# Nanobody substitutions against Coq4

The target was coenzyme Q (ubiquinone) biosynthesis protein Coq4 from Flavobacteriales.

Target sequence: MKKLRIRFLLFVYEKTQKLYRKFFKKKKRQWQFSQQQLLEFQSDSLGRKLGEFYQRNGFTMIPKMENHDVHHLITGCGTQFEEEIAMQYLLLGNGKTNAHLLAAIILGTLILPEYITMYVNAFKKGKDMRPFYHWDFESLLWQNFEHLKDFIQQKHTITHF

Starting nanobody, numbered sequentially along the chain: EVQLVESGGGLVQPGGSLRLSCAASRFTIGDYLMYWVRQAPGKGLEWVSEILGATGSIKYPDSVKGRFTISRDNAKNTLYLQMNSLRPEDTAVYYCAALAVGPGGSPKDEPKVYRGQGTLVTVSS

Predicted starting complex, target first:
């Protein structure tokens, strides 16, 4: 039962992702760095961590999807299908709104409703983070990754004056 | 029109010390991620110290750890880099930089990386 639902969701995701890239990402700039060049960034930088992410997972760097892959690193959301759904909830809480996002949330929740606690927690986490959903991380690749992550994950740290 | 102005660079012998200063205007350094980067001749940018303004958390790469100290004076809105035990390999243009998020001319919370024009540090006998 669950395996069939996951296969159906993967089919829908694959078809809608191609359409999404065609209509919503066609004007988006492709980064100037290859996967190998990311591995040449300074140790502990965002660029190095992203290169290691691709290497560790056996992923091929997909043009115009680089910022999405950075979102996995920044948020700590894994790459399983329910975790991709959770990341859409996180981005909604962070301020992202568009038809593709809402469709992914609705369809993903209907097909994999057993992870609803994960989705709700992800939404709350995104609401507590600085708005980052629209950032282009290419200019930040040289940054220390942990500091960049901490900077983004803090919403307000001055409430304890 | 955020401005970062570096000063304190110069020629120093190996083993010597320099203190770099970065005066910031039109934003409060305590609110942002502040850092020093350097660019050696023919090389790319290398971060050499960072301070996260909200928490005071500080990071150094192994290449400078124990020799360089980042600090700030929020009253003077100034970031410092104390460089001790300098080596010829530390020769570079040093830039003060900030990652800032805010309405600086856009209603969106877009990130901006501000960087000064740099100060040259030459370590040579």
């Amino acid at each position: 039962m669950k395996k069939l639902r996951i296969r159906f969701l993967l089919f829908v995701y694959e078809k809608t992702q191609k359409l999404y890239r065609k209509f919503f990402k066609k004007k988006k700039r492709q980064w100037q760095f290859s996967q190998q060049q990311l591995l040449e960034f300074q140790s502990d930088s965002l660029g190095r961590k992203l290169g290691e992410f691709y290497q560790r997972n056996g992923f091929t760097m997909i043009p115009k999807m680089e910022n999405h892959d950075v979102h996995h690193l920044i948020t700590g959301c894994g790459t399983q299908f329910e975790e991709e759904i959770a990341m859409q909830y996180l981005l909604l809480g962070n301020g992202k709104t568009n038809a593709h996002l809402l469709a992914a949330i609705i369809l993903g929740t209907l097909i994999l409703p057993e992870y609803i606690t994960m989705y709700v927690n992800a939404f709350k986490k995104g609401k507590d983070m600085r708005p980052f959903y629209h950032w282009d991380f290419e200019s930040l690749l040289w940054q220390n990754f942990e500091h960049l992550k901490d900077f983004i994950q803090q919403k307000h740290t001055i409430t304890h004056f | 029109e955020v401005q970062l102005v570096e000063s304190g660079g110069g020629l120093v012998q190996p083993g010597g010390s320099l203190r770099l200063s970065c005066a910031a205007s039109r934003f409060t350094i305590g609110d942002y991620l502040m850092y020093w980067v350097r660019q050696a001749p023919g090389k790319g940018l290398e971060w050499v110290s960072e301070i996260l303004g909200a928490t005071g958390s500080i990071k150094y790469p192994d290449s400078v750890k124990g020799r360089f100290t980042i600090s700030r004076d929020n009253a003077k809105n100034t970031l410092y880099l104390q460089m001790n035990s300098l080596r010829p390999e530390d020769t570079a243009v040093y830039y003060c930089a900030a990652l800032a998020v805010g309405p600086g001319g856009s209603p969106k919370d877009e990130p901006k990386v501000y960087r000064g024009q740099g100060t040259l540090v030459t370590v040579s006998s």

All structures and changes in binding were computed, with nothing measured at the bench.

## Design 1: L33F and Y35I

Combining L33F and Y35I in CDR1 gave a design that ranked far lower than the starting nanobody, which served as the template. The binder's L33 had rested against target H147, and its Y35 against target W142 and Q143. The variant could not be placed reliably, so its contacts were unknown. Extra bulk at 33 or loss of the polar ring at 35 may have spoiled the fit.

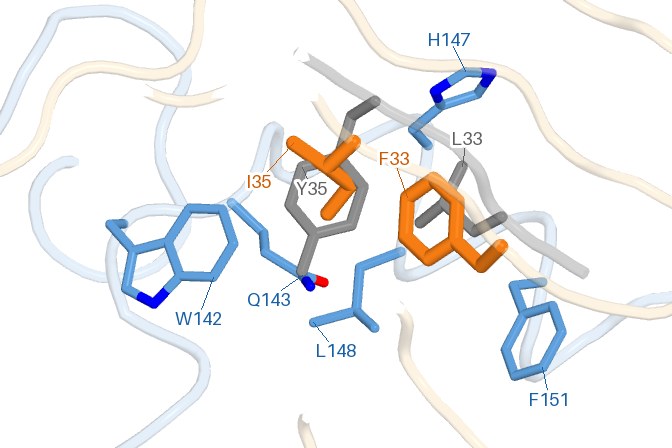
L33F and Y35I near target W142, Q143, H147, L148 and F151, with old side chains in gray, new ones in orange and target residues in blue. Dashes in these pictures mark polar contacts in a single prediction; some don't hold up in repeat predictions, and the text doesn't count them.

## Design 2: L52G and P111E

With L52G in CDR2 and P111E in CDR3, the nanobody ranked far below the template. L52 had covered H147, D150 and F151 on a target helix, while P111 had leaned on target W135. No dependable pose emerged. Glycine removed a hydrophobic side chain and glutamate replaced a rigid ring with a flexible, charged group, so either could have been responsible.

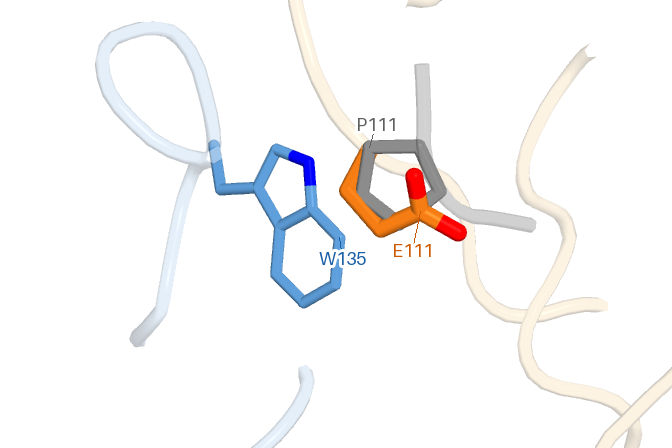
P111E beside target W135.

## Design 3: L33N and P111E

Pairing L33N with P111E also ranked far lower, and left the binding geometry uncertain. Both original side chains had offered nonpolar surfaces to target rings, L33 to H147 and P111 to W135. Polar replacements plausibly suited those rings less well, though their separate effects could not be told apart.

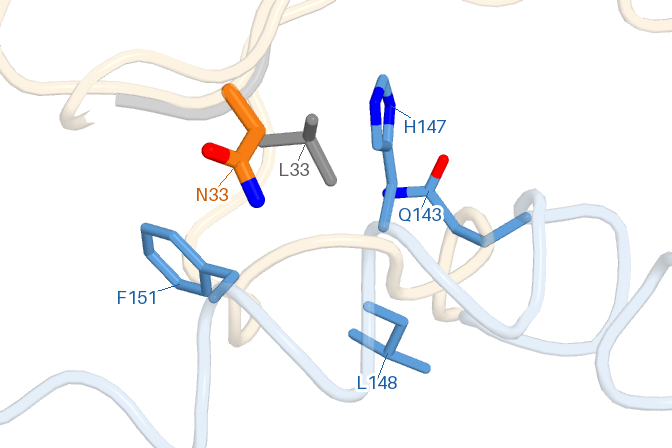
L33N, laid onto the template's pose, near target Q143, H147, L148 and F151.

## Design 4: A54R and I58A

The CDR2 substitutions A54R and I58A ranked lower than the template. A54 had only grazed target Q154 and T157, and I58 had brushed target H147. Such faint contacts did not explain the drop, and the variant had no trustworthy pose to inspect.

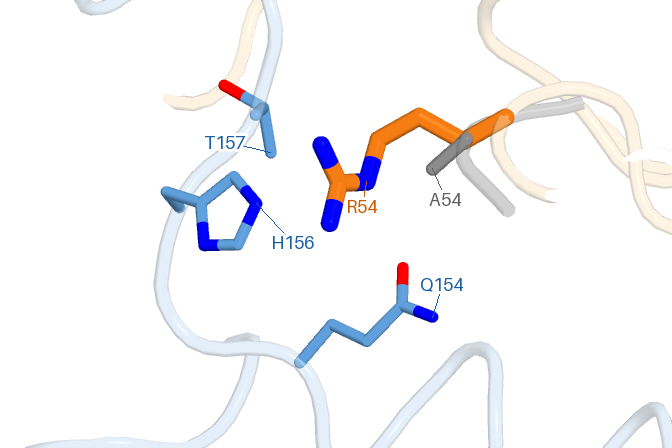
A54R near target Q154, H156 and T157.

## Design 5: Y32W

Y32W in CDR1 ranked higher and became the template. The tyrosine had made no consistent contact with the target, whereas tryptophan lay against target F151. Its larger ring system probably bridged a gap, joining binder L52, L99 and V101 around that phenylalanine. The gain came despite the loss of a backbone hydrogen bond from binder D109 to target H134.

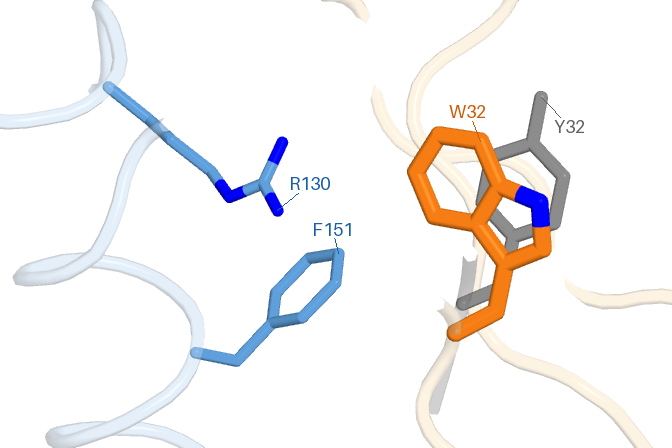
Y32W with target R130 and F151.

## Design 6: L33Y

On its own, L33Y ranked far lower than the new template. Leucine had nestled against target Q143 and H147, but the tyrosine variant found no convincing position. Together with the designs containing L33F and L33N, this suggested a site suited to a medium-sized aliphatic side chain, although only tyrosine was tested alone.

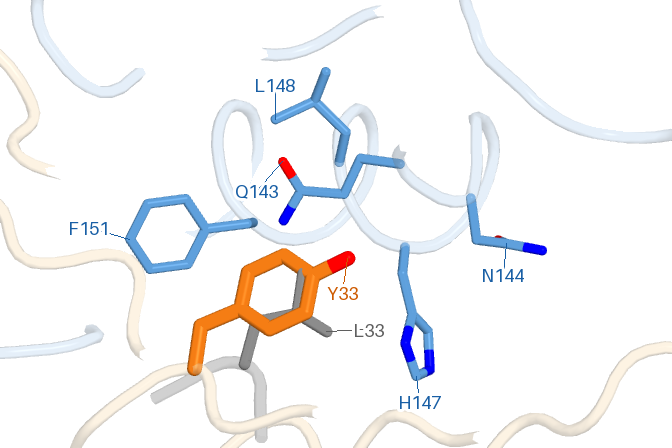
L33Y among target Q143, N144, H147, L148 and F151.

## Design 7: L99M and D109F

Changing CDR3 with L99M and D109F sent the design far down the ranking. L99 had touched target F151, while D109 had met target P131 and made a backbone hydrogen bond to W135. The new contacts could not be established. Methionine kept the hydrophobic character but altered the shape, and phenylalanine may have disturbed the loop conformation that aspartate allowed.

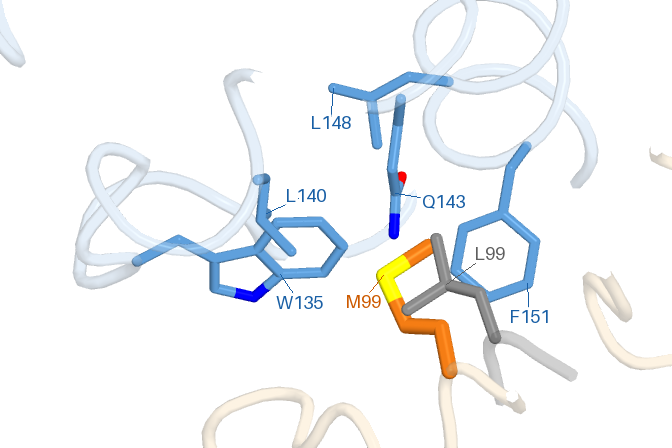
L99M near target W135, L140, Q143, L148 and F151.

## Design 8: G53F and A100I

G53F in CDR2 and A100I in CDR3 together ranked higher, and both entered the template. Position 53 had no persistent target contact before or after. A100 had skimmed target F151, and I100 held no steady contact.

The interface changed elsewhere. Binder A54 gained a backbone-to-backbone hydrogen bond with target T157, and binder T55 settled against target K155 and H156, while framework W47 lost its contact with target W142. The benefit therefore seemed indirect, perhaps through loop positioning, and this design could not assign it to either substitution.

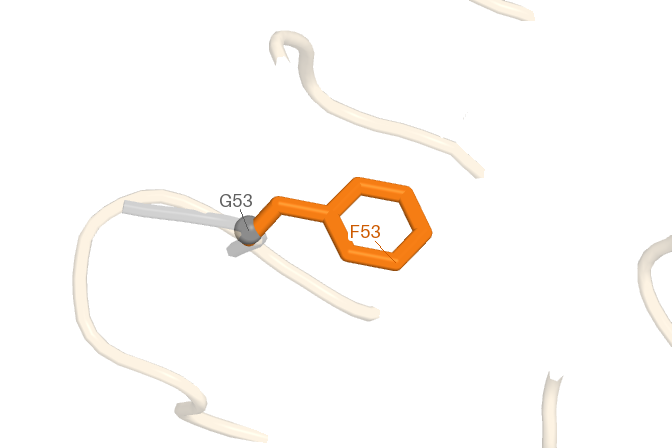
G53F, with no target residue close enough to be drawn.

## Design 9: Y35H and F53G

Y35H, made alongside the reversion F53G, ranked above the template and replaced it. Y35 had touched target Q143 and hydrogen-bonded to it. Histidine kept both interactions and also met target W142, while position 53 still made no steady contact. Binder E50 regained its packing and hydrogen bond with target N144, the latter to the backbone, and stopped packing against H147.

A smaller polar ring may have fitted this target loop better, but the reversion could also have contributed. Binder T55 kept its contacts, so F53 was evidently not needed to maintain them.

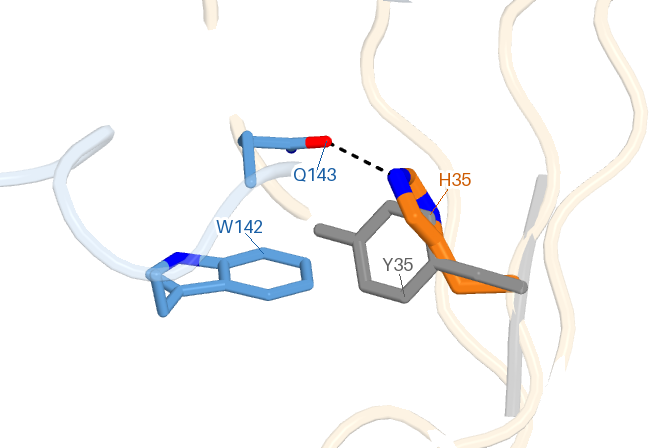
Y35H beside target W142 and Q143.

## Design 10: W32M

W32M ranked lower than the template. Methionine did not sustain the contact that tryptophan had made with target F151, and a new contact between binder A54 and target H156 did not compensate. Since tyrosine had also failed to engage F151, the broad indole surface seemed to matter more than simply being hydrophobic or aromatic.

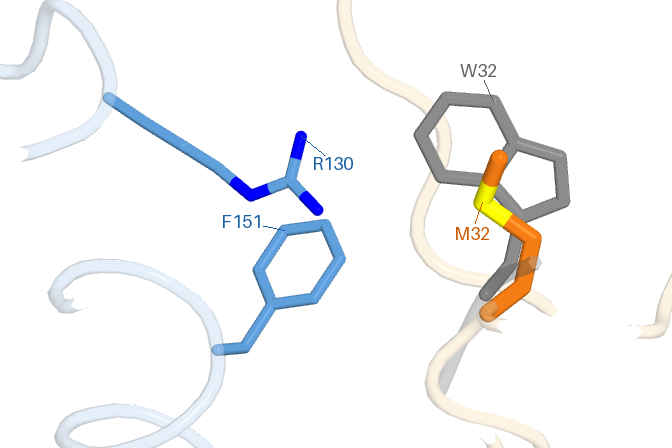
W32M with target R130 and F151.

## Design 11: W32M and P111Y

The combination of W32M and P111Y ranked far lower. M32 only brushed target F151. Y111 preserved proline's contact with target W135 and added a hydrogen bond to the backbone of D136, while binder L33 and L99 picked up target F151 and W135, respectively. However, binder K108 lost its backbone hydrogen bond to target H134, and binder V113 came away from target W142.

The drop exceeded that of W32M alone, suggesting a further cost from P111Y. Proline may have held CDR3 in a shape that served its neighbors.

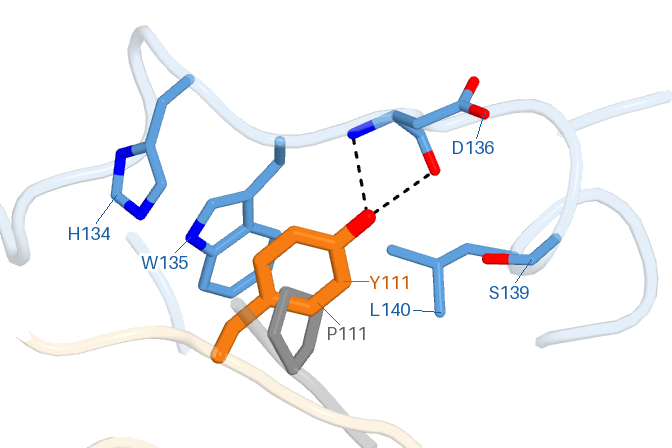
P111Y near target H134, W135, D136, S139 and L140.

## Design 12: L99D

The single substitution L99D placed the design far below the template. Leucine had pressed against target F151, and with aspartate no reliable complex was predicted. A likely reason was the cost of stripping water from a charged carboxylate in largely hydrophobic surroundings, added to the loss of leucine's packing.

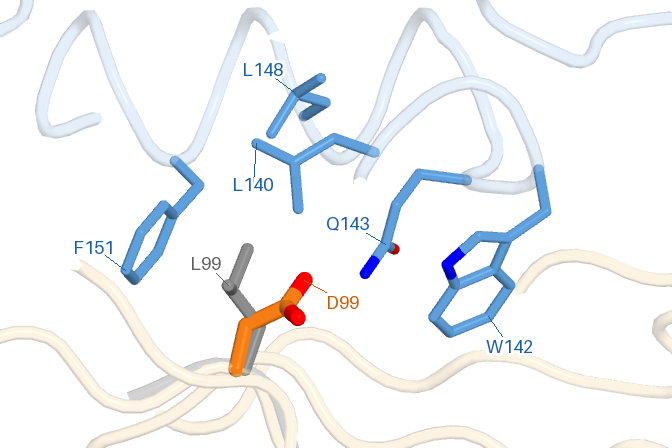
L99D, laid onto the template's pose, near target L140, W142, Q143, L148 and F151.

## Design 13: L52Y and L99W

L52Y with L99W ranked far lower as well. Both leucines had touched target F151, with L52 also reaching H147 and D150, and the variant's placement was unresolved. The larger rings may have crowded the target helix. Every replacement tried at either position belonged to a much lower-ranked design, consistent with a preference for leucine's size and shape, though most came in pairs.

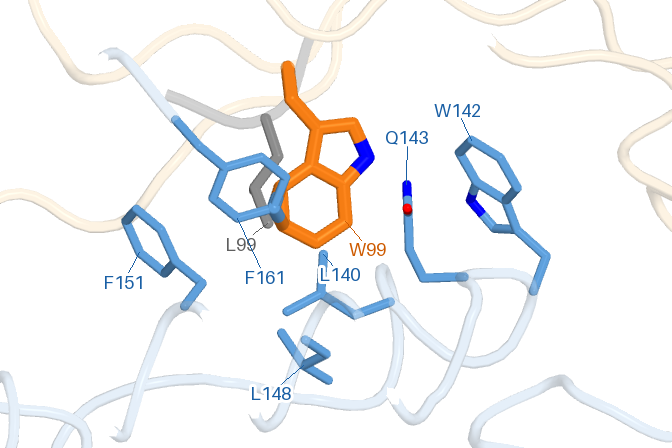
L99W among target L140, W142, Q143, L148, F151 and F161.

## Design 14: K108G

K108G in CDR3 ranked about level with the template and was not carried forward. Lysine's backbone hydrogen bond to target H134 gave way to a glancing contact, and binder H35 lost its packing against target Q143. The lysine side chain apparently contributed little, and these losses were tolerated.

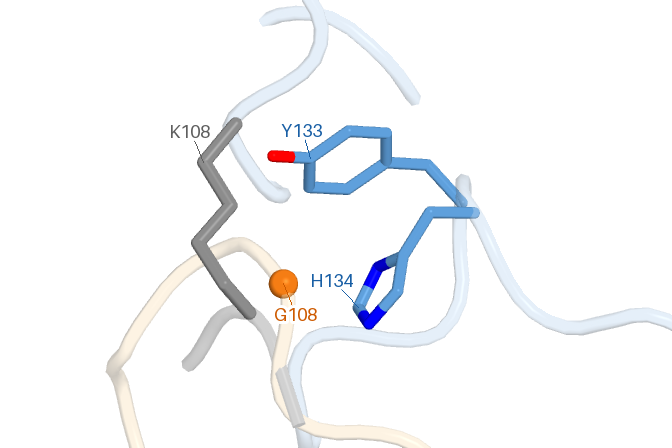
K108G beside target Y133 and H134.

## Design 15: I51D and T55L

Introducing I51D and T55L into CDR2 produced a far lower ranking. Position 51 merely grazed target H147 in both versions. T55 had contacted target K155 and H156 and made a backbone hydrogen bond to T157, whereas L55 retained only H156. Binder E50 gained packing against target H147. Leucine may have fitted the target's polar loop poorly, or aspartate may have unsettled a position that usually faces the nanobody's core.

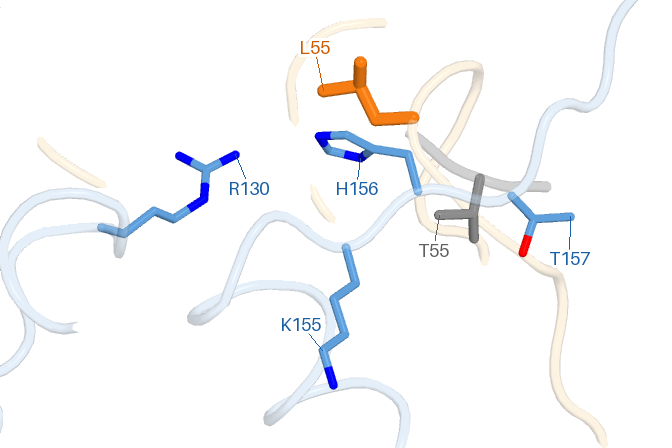
T55L near target R130, K155, H156 and T157.

## Design 16: G56N and V101T

G56N in CDR2 plus V101T in CDR3 ranked lower than the template. Position 56 had no stable target contact either way, and T101 kept valine's contacts with target W135 and F151. Elsewhere, binder H35 stopped packing against target Q143, and binder K108 lost its backbone hydrogen bond to target H134. A hydroxyl may have suited the aromatic neighbors less than a methyl, or CDR2 may have needed glycine's flexibility.

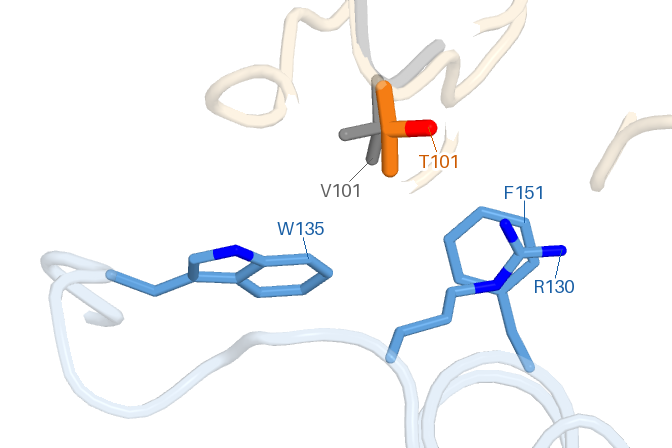
V101T with target R130, W135 and F151.

## The best design and what the predictions favor

Design 9 was the best overall, carrying Y32W, Y35H and A100I. It ranked far higher than the starting nanobody, and its interface was predicted with moderate confidence.

Final sequence: EVQLVESGGGLVQPGGSLRLSCAASRFTIGDWLMHWVRQAPGKGLEWVSEILGATGSIKYPDSVKGRFTISRDNAKNTLYLQMNSLRPEDTAVYYCAALIVGPGGSPKDEPKVYRGQGTLVTVSS

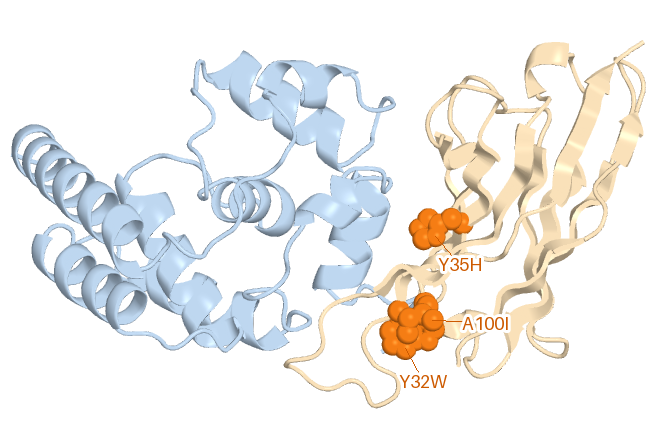
The whole final complex, with the target in pale blue, the binder in pale orange and side chains that differ from the start as orange spheres.

The predictions favor closely fitted hydrophobic side chains around target H147, F151 and W135. On the binder, that means tryptophan at 32, leucine at 33, 52 and 99, valine at 101 and proline at 111. Single substitutions support the choices at 32, 33 and 99, while the others rest on paired changes.

Around this patch, the favored design has compact polar residues, with H35 bonding to target Q143 and T55 lying along target K155 to T157. Binder E50, S57 and K59 engage the N144 and H147 region of the target, and binder V37, W47 and V113 cover target W142, though none of these six was varied. CDR3 backbone hydrogen bonds reach target H134, with no evident need for lysine at 108.

For predicted binding, the things to avoid are a smaller side chain at 32, an aromatic ring at 33 and a negative charge at 99. With less certainty, the same goes for resizing L52, replacing P111 or making the other hydrophobic positions polar.